Redesigning an antibody Fv against a MafI family immunity protein

The target, a MafI family immunity protein from Cryptosporangium phraense, possibly one domain of it: MPRFEPADVQALAHVVDSITRREGTYSFLDSVKDLARVDEPDTAIDHLAGGLLGWNLSISPDEFAIIERLCHAWDTADRIDDFAALVRPDPSTDLQP

The starting Fv: VH: QVQLVQSGAEVKKPGSSVKVSCKASGGTFSRYFISWVRQAPGQGLEWMGWIIARSDYTNYAQKFQGRVIITADESSNTAYMELNSLKSEDTAVYYCAKDFRERGRGGSYRVYFGGDIWGQGTMVTVSS VL: DIVLTQTPLSLPVSLGDQASISCRSSQSDLKYFALKYLHWYLQKPGQSPKLLIYKASNRYSGVPDRFSGSGSGTDFTLKISRVEAEDLGVYFCSQASEDLRVTFGAGTKLELK

Predicted structure:
């Protein structure tokens, strides 16, 4: 009974890569991608929230929109408020091509 | 109730290998993170690694990387820890432990990487 | 890897005393992970470890309320308000790192004077 759609795993990887490009390398972010790939979505989301809080990292509104959708798809909707509290405007949004 | 029952004590020579089993009963083994922790006589606890049973995904302590192999067999609800190239310093009691899961809202589980159910331990003695 | 430093290594008590055991984490920049992944165990002689406290301050099921955990940042404390004979043994803290590898402290032996 698969809990992951391939597109959802890719969406989480995209969010992690976006955060990495902005904030640099953190080993918890690599662990989040690994957990999602091995069908541990609730563990992956919980670890993502914990790492962002622990390093005092923010997420962009676009990243939050993807995370919110994934929380619903993965039955972790109780985590949405944790991520909502981390949202900050992306200071690089004015640099879009 | 989940219980973890380990294989019996072993006496090994230096340079050999040992494989300890940990059989789970009373639960859904495939979802567990199973850790292996050892304790040399009179010493503290030393984490060796864990496995997610259904995916065979492992995480090892740096000290044991390259010497330890942790595996799982879902059909028998059994995890295994194999330690190679044994030395006298590997004499210890070896424990398996199931990770504690706390139920979250929305039907998810929270994993905190702590052991709530432990096996009885397996004494491995390495001597010439 | 994380280093967990427990103090004291040996804690002699009389029954009925209050006891306090310290665990300090080398993981100074990750205080949320420190709380979330910090746990306490009791190992009685000849037995496997038993979980007492998870996430720094939450008592595991069946653990008496004389046990309490506290702490923030890198400094964590386990307190026993009134030591009973069944509380004697070795106490360990543990913590998972952000890449999910686990470390134990060296242990604190709670023993009678």
């Amino acid at each position: 009974m698969p809990r992951f759609e391939p597109a959802d795993v890719q969406a989480l990887a995209h969010v992690v890569d976006s955060i990495t490009r902005r904030e640099g390398t953190y080993s918890f972010l690599d662990s989040v991608k690994d957990l999602a790939r091995v069908d541990e979505p609730d563990t992956a989301i919980d670890h993502l929230a914990g790492g962002l809080l622990g390093w005092n990292l923010s997420i962009s509104p676009d990243e939050f929109a993807i995370i919110e959708r994934l929380c619903h798809a993965w039955d972790t909707a109780d985590r949405i408020d944790d991520f909502a509290a981390l949202v900050r405007p992306d200071p690089s949004t004015d640099l879009q091509p | 109730q989940v219980q973890l029952v380990q294989s019996g004590a072993e006496v090994k020579k230096p340079g050999s290998s040992v494989k300890v089993s940990c059989k789970a009963s009373g639960g859904t083994f495939s979802r567990y993170f199973i850790s292996w922790v050892r304790q040399a006589p009179g010493q503290g606890l030393e984490w060796m690694g864990w496995i997610i049973a259904r995916s065979d995904y492992t995480n090892y302590a740096q000290k044991f990387q390259g010497r330890v192999i942790i595996t799982a067999d879902e059909s028998s609800n059994t995890a295994y820890m194999e330690l190679n190239s044994l030395k006298s310093e590997d004499t210890a009691v070896y424990y398996c432990a199931k990770d504690f899961r706390e139920r979250g809202r929305g039907g998810s589980y929270r994993v905190y990487f702590g052991g709530d159910i432990w096996g009885q331990g397996t004494m491995v003695t390495v001597s010439s | 890897d994380i280093v967990l430093t427990q103090t004291p290594l040996s804690l002699p008590v009389s029954l009925g005393d209050q006891a306090s055991i310290s665990c300090r984490s080398s993981q100074s920049d990750l205080k949320y992970f420190a709380l979330k992944y910090l746990h306490w165990y009791l190992q009685k002689p000849g037995q496997s470890p038993k979980l007492l406290i998870y996430k720094a301050s939450n008592r595991y099921s069946g653990v008496p309320d004389r046990f309490s955990g506290s702490g923030s940042g890198t400094d964590f404390t386990l307190k026993i308000s009134r030591v009973e004979a069944e509380d004697l043994g070795v106490y360990f803290c543990s913590q998972a790192s952000e890449d999910l590898r686990v470390t134990f402290g060296a242990g604190t032996k709670l023993e009678l004077k």

The site was mostly helical, with an acidic side (Asp39, Glu40, Asp42, Asp46, Asp75, Asp78) and a more aromatic one (Phe28, His47, Trp55, beside Gly50 and Gly51). Initially the heavy chain met the target around Asp34 to Asp42, and the light chain covered the aromatic side and Asp46. Antibody residues are labelled heavy or light and numbered sequentially along each chain; all others are the target's. Nothing was measured at the bench, and all structures and binding effects here are predictions.

The first design put glutamate in place of heavy Ile52, leucine in place of heavy Tyr57 and tryptophan in place of light Glu98, and predicted binding was greatly reduced. Heavy Glu52 lost the isoleucine's packing on Glu40, plausibly through charge repulsion, while heavy Leu57 gave up a hydrogen bond to Asp34. Light Trp98 reached Gly50 and Gly51 but no longer hydrogen-bonded to Trp55. The pose shifted, and the starting Fv remained the current lead.

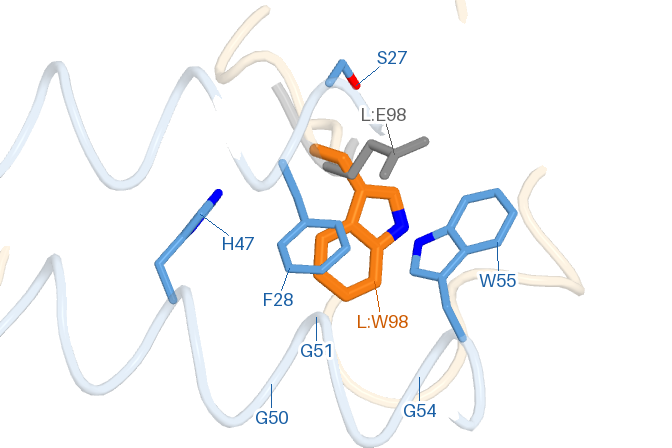
Tryptophan in place of light Glu98 near target Phe28, His47 and Trp55, with the old side chain gray, the new one orange and target residues blue. Only one of the repeated predictions is pictured each time, with dashes for its possible hydrogen bonds; some don't hold up in repeat predictions, and the text doesn't count them.

With glutamate in place of heavy Asp99 and histidine in place of light Lys36, the Fv was predicted to bind more tightly. Heavy position 99 made no stable contact either way. The lysine in CDR-L1 had formed a salt bridge with Asp46 but lay near the positive Arg79; histidine only grazed both, and heavy Arg110 now packed against Asp42 and Asp46. Relieving repulsion may have outweighed the lost bridge. This became the current lead.

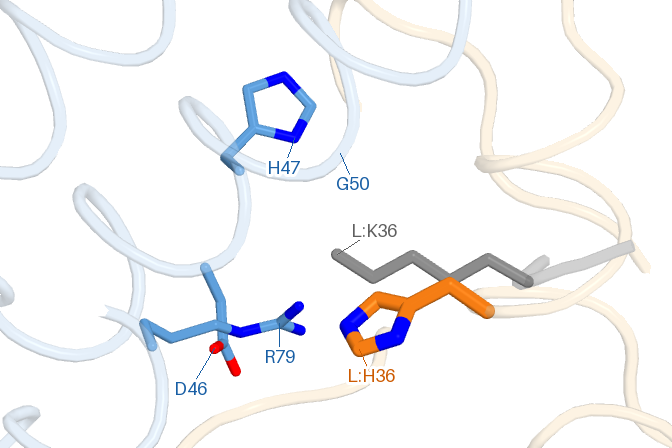
Histidine in place of light Lys36, near target Asp46, His47 and Arg79.

Histidine in place of heavy Arg31 and aspartate in place of light Leu100 were predicted to be very damaging. The arginine had only brushed Glu40, and the histidine made no lasting contact. The leucine in CDR-L3 had rested on Ser31, Leu35 and His47, whereas aspartate kept only His47. Despite a new hydrogen bond there, a charge probably suited this partly hydrophobic patch poorly. Neither was kept.

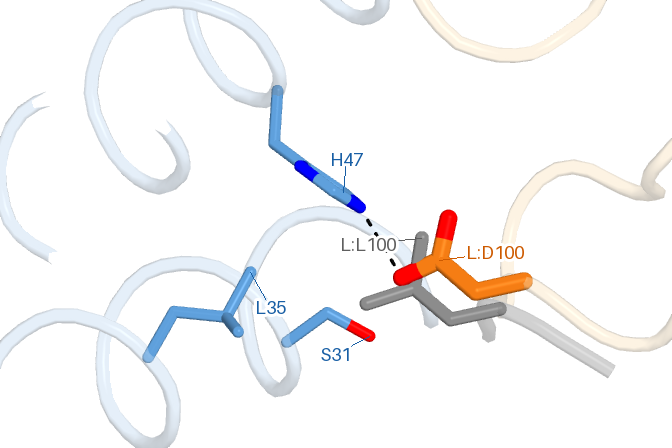
Aspartate in place of light Leu100, with target Ser31, Leu35 and His47.

Phenylalanine in place of heavy Tyr57, together with lysine in place of light Leu35, improved predicted binding. The CDR-H2 ring still lay on Asp34 and Val38 without its hydrogen bond to Asp34, suggesting that packing mattered more than the hydroxyl. Light position 35 stayed clear of the target, while heavy Tyr109 gained a hydrogen bond to Glu40. Both mutations passed into the current lead.

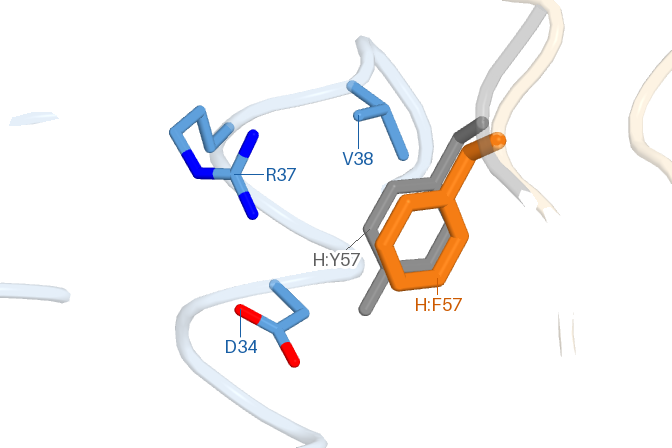
Phenylalanine in place of heavy Tyr57, beside target Asp34 and Val38.

A design with glycine in place of heavy Asp56 and tyrosine back in place of heavy Phe57 was predicted to bind more weakly. The hydrogen bond to Asp34 returned, but that from heavy Tyr109 to Glu40 disappeared. Heavy position 56 had no steady contact, although glycine could have loosened the loop. The current lead stood.

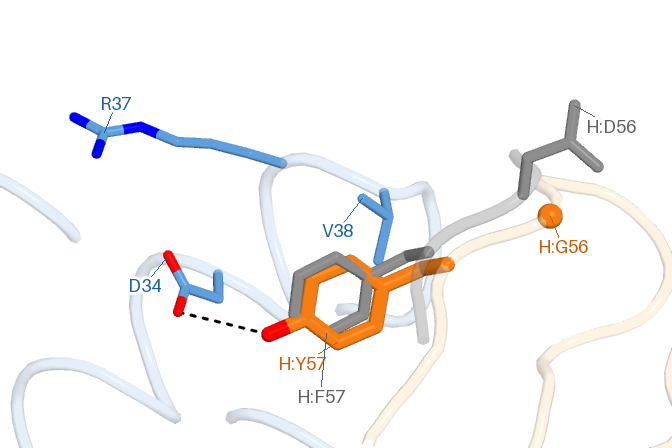
Tyrosine in place of heavy Phe57 and glycine in place of heavy Asp56, near target Asp34 and Val38.

Predicted binding was reduced with phenylalanine in place of heavy Tyr109 and arginine in place of light Asp29. The CDR-H3 tyrosine had packed on Arg3 and Glu40 and hydrogen-bonded to Glu40 and Asp42; phenylalanine merely skimmed Asp42. The hydroxyl may have held the ring in position, and new packing of light Arg29 on Trp55 apparently did not compensate. The pair was dropped.

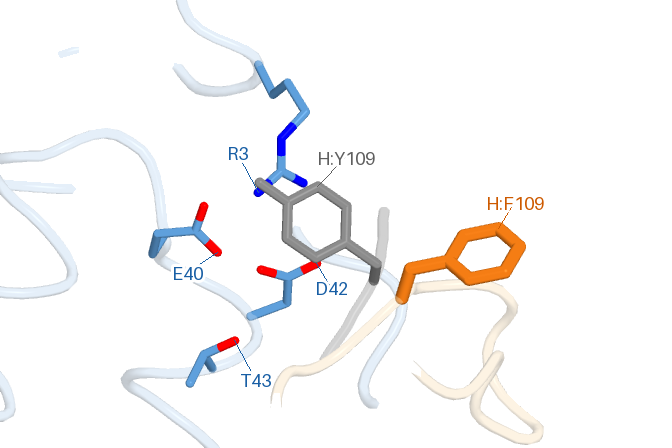
Phenylalanine in place of heavy Tyr109, near target Arg3, Glu40 and Asp42.

Valine in place of heavy Ser55 and isoleucine in place of heavy Ser108 sharply reduced predicted binding. The valine touched Val38 as serine had. The isoleucine turned glancing contacts into packing on Pro2 and Asp42, but heavy Tyr109 lost Glu40, so the added bulk may have displaced its neighbour. Both serines stayed.

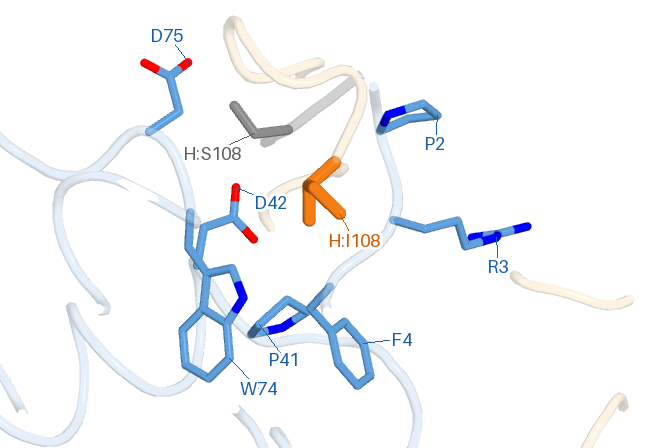
Isoleucine in place of heavy Ser108, near target Pro2, Asp42 and Asp75.

Glycine in place of heavy Arg110, with arginine in place of light Leu100, was predicted to be severely damaging. No reliable pose emerged, so the new contacts could not be read. The design had removed salt bridges to Asp46 and Asp78 and put a long, charged side chain where leucine had packed on Leu35. Either could have been responsible, and neither was retained.

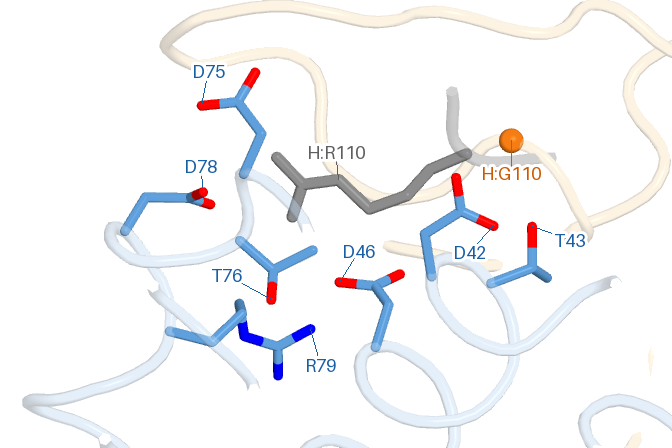
Glycine in place of heavy Arg110, laid onto the earlier design's pose near target Asp46, Thr76 and Asp78.

The combination of lysine in place of heavy Arg110, valine in place of light Leu30 and phenylalanine in place of light Tyr37 was predicted to bind far more weakly. Lysine preserved the bridges to Asp46 and Asp78, but lost Thr76 and lay near Arg79. Light Val30 kept Trp55 but not Gly54, and light Phe37 could not hydrogen-bond to His47. These conservative changes may have added up, and the current lead was unchanged.

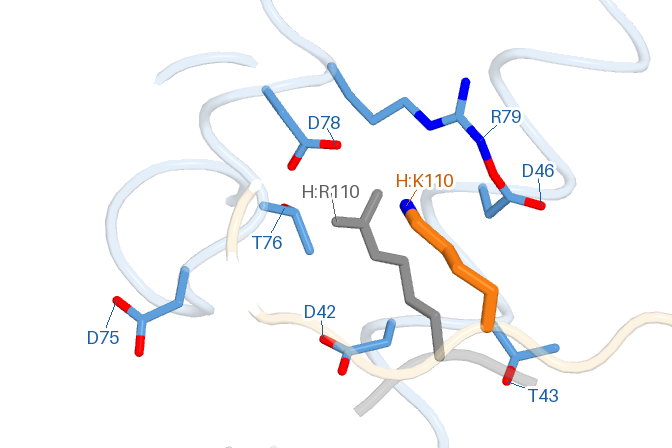
Lysine in place of heavy Arg110, among target Asp46, Thr76, Asp78 and Arg79.

Glutamate in place of heavy Gly106, aspartate in place of light Tyr32 and methionine in place of light His36 were together predicted to be advantageous. The glutamate added packing on Asp75 and Ala77, despite the acidic surroundings. Light Asp32 gave up the tyrosine's contacts with Leu53 and Arg79, and light Met36 replaced a hydrogen bond to Asp46 with packing. Heavy Arg31 and heavy Arg101 also gained salt bridges to Glu40. No single mutation could be credited, and all three entered the current lead.

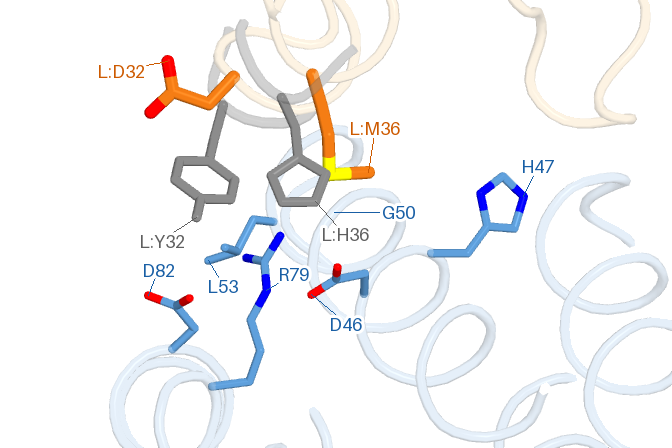
Methionine in place of light His36 and aspartate in place of light Tyr32, near target Asp46, Leu53 and Arg79.

Isoleucine in place of light Glu98 and valine in place of light Leu100 greatly reduced predicted binding. Light Ile98 lost packing on Phe28, the side-chain hydrogen bond to Trp55 and a backbone hydrogen bond to Ser31. The shorter valine no longer reached Leu35 and only grazed Ser31 and His47. Hydrophobicity alone seemed insufficient for CDR-L3, and both were discarded.

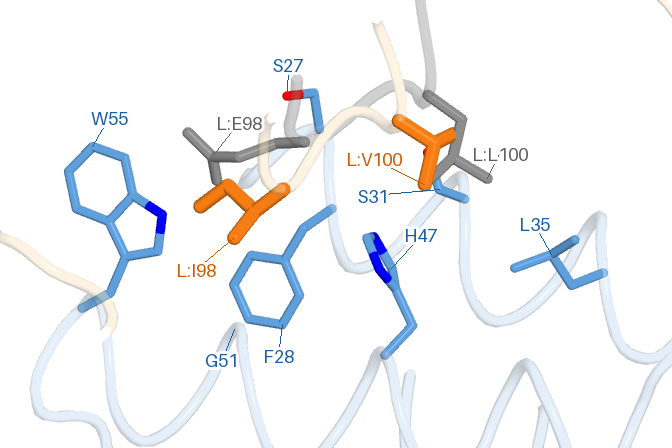
Isoleucine in place of light Glu98 and valine in place of light Leu100, near target Phe28, Leu35, His47 and Trp55.

With tryptophan in place of heavy Phe33 and arginine in place of light Tyr37, predicted binding fell steeply. The tryptophan in CDR-H1 actually added packing on Leu35 and a hydrogen bond to Glu40. The arginine still hydrogen-bonded to His47 but no longer packed against it, which suggests that the tyrosine ring mattered. The current lead held.

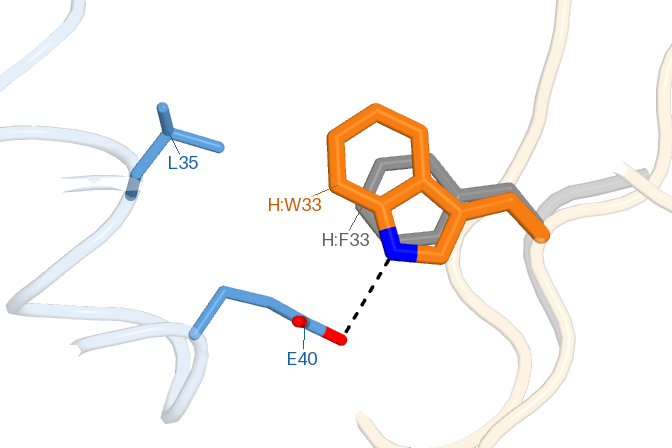
Tryptophan in place of heavy Phe33, beside target Leu35 and Glu40.

Lysine in place of heavy Arg31 and valine in place of light Tyr37 were predicted to be highly damaging. The salt bridge to Glu40 faded to a passing contact, and the valine lost His47 altogether, probably being too short to reach it. Neither was carried forward.

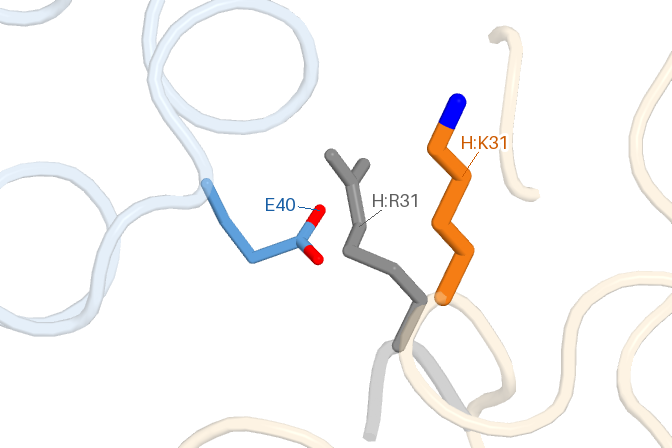
Lysine in place of heavy Arg31, with target Glu40.

A design carrying tyrosine in place of heavy Arg105, isoleucine in place of heavy Ser108 and methionine in place of light Leu30 was predicted to bind more weakly. Heavy position 105 traded Asp78 for Asp75, and the isoleucine could not reproduce the serine's hydrogen bond to the Asp75 backbone. The methionine kept the leucine's contacts with Gly54 and Trp55, making CDR-H3 the likelier source of the loss. The design was set aside.

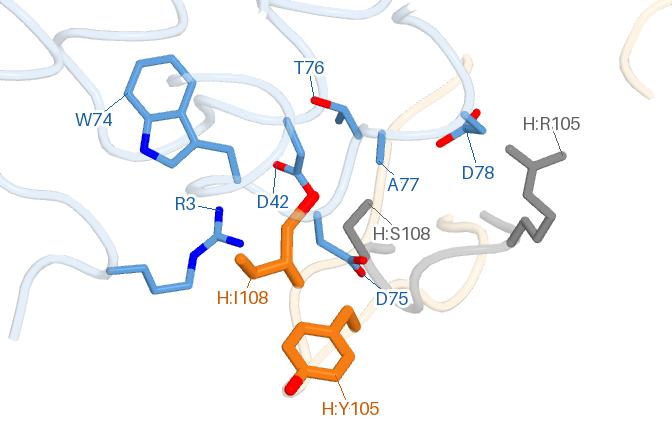
Isoleucine in place of heavy Ser108 and tyrosine in place of heavy Arg105, near target Asp42, Asp75 and Asp78.

Predicted binding was much reduced by leucine in place of heavy Ser55 with phenylalanine in place of heavy Tyr112. The leucine still touched Val38. The phenylalanine stayed on Asp46 but lacked the hydrogen bond, perhaps leaving that carboxylate covered and short of a partner. The current lead was retained.

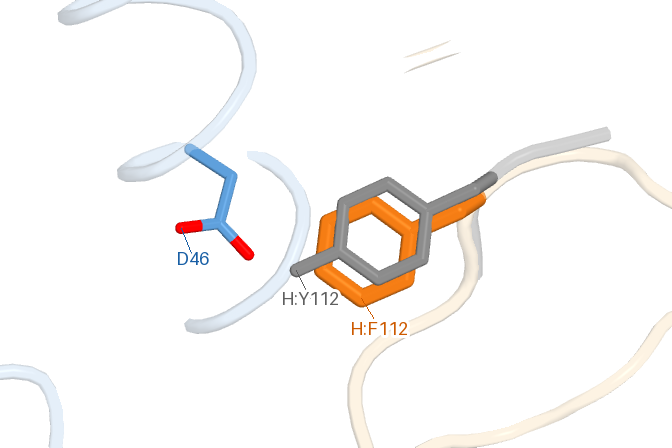
Phenylalanine in place of heavy Tyr112, against target Asp46.

Threonine in place of heavy Ser55 and asparagine in place of heavy Phe113 gave a design predicted to bind much more weakly. The threonine kept Val38, but the smaller, polar asparagine lost the ring's packing on Thr43. That was the more visible cost, though a contribution from the threonine could not be excluded. Both were dropped.

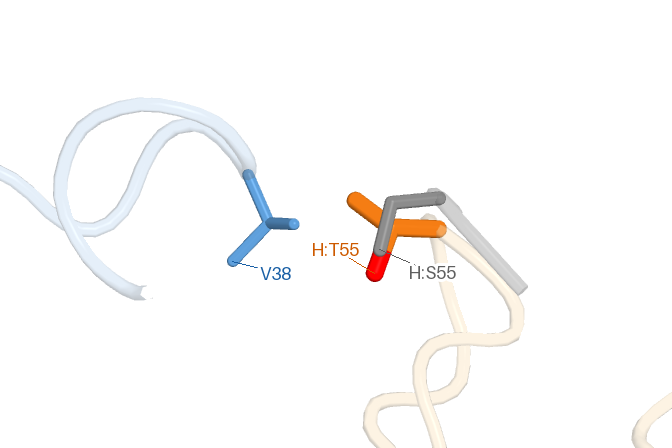
Threonine in place of heavy Ser55, beside target Val38.

Lysine in place of heavy Arg105, with leucine in place of light Glu98, reduced predicted binding. The lysine left Asp78 and only brushed Asp75. The leucine packed on Gly51 and Trp55 but lost Phe28 and the hydrogen bonds to Ser31 and Trp55. New CDR-H3 backbone hydrogen bonds to Asp75 apparently did not make up for this, and the current lead stayed.

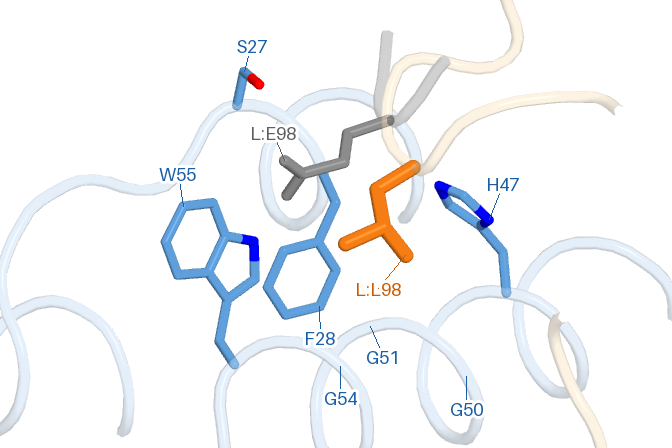
Leucine in place of light Glu98, near target Phe28, Gly51 and Trp55.

The best design overall carried heavy Phe57, Glu99 and Glu106 and light Asp32, Lys35 and Met36. It had a confidently modelled interface and was predicted to bind far more tightly than the starting Fv.

Its sequence: VH: QVQLVQSGAEVKKPGSSVKVSCKASGGTFSRYFISWVRQAPGQGLEWMGWIIARSDFTNYAQKFQGRVIITADESSNTAYMELNSLKSEDTAVYYCAKEFRERGREGSYRVYFGGDIWGQGTMVTVSS VL: DIVLTQTPLSLPVSLGDQASISCRSSQSDLKDFAKMYLHWYLQKPGQSPKLLIYKASNRYSGVPDRFSGSGSGTDFTLKISRVEAEDLGVYFCSQASEDLRVTFGAGTKLELK

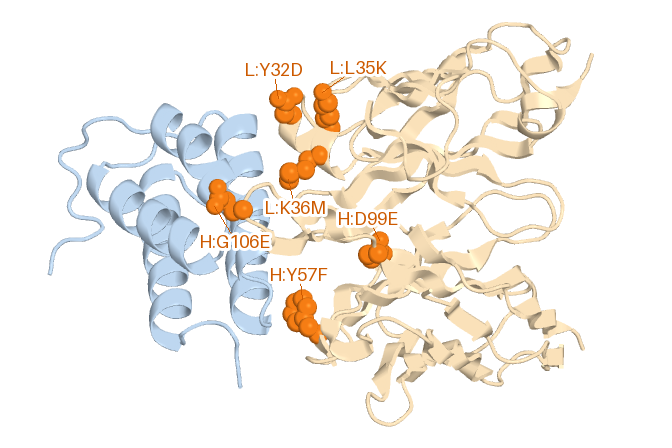
The whole final complex, with the target pale blue, the Fv pale orange and side chains that differ from the start as orange spheres.

Because mutations always came in groups, the preferences at individual positions are inferences. On the target's acidic side, the predictions favor arginines: heavy Arg110 bridging Asp46 and Asp78, heavy Arg31 and Arg101 at Glu40, heavy Arg54 at Asp39 and heavy Arg105 against Asp78. They also favor a hydroxyl-bearing ring at heavy 112 for Asp46, phenylalanines at heavy 57 and 113 for Val38 and Thr43, and small serines at heavy 55 and 108.

On the aromatic side, they favor light Tyr37, offering His47 both a ring and a hydrogen bond; light Glu98, accepting a hydrogen bond from Trp55; and light Leu100, long and nonpolar enough to pack on Leu35. At light 36, near Arg79, they lean toward an uncharged side chain. They argue against lysine as a stand-in for arginine, charge at light 100, hydrophobic replacements for light Glu98, and added bulk justified only by extra contacts.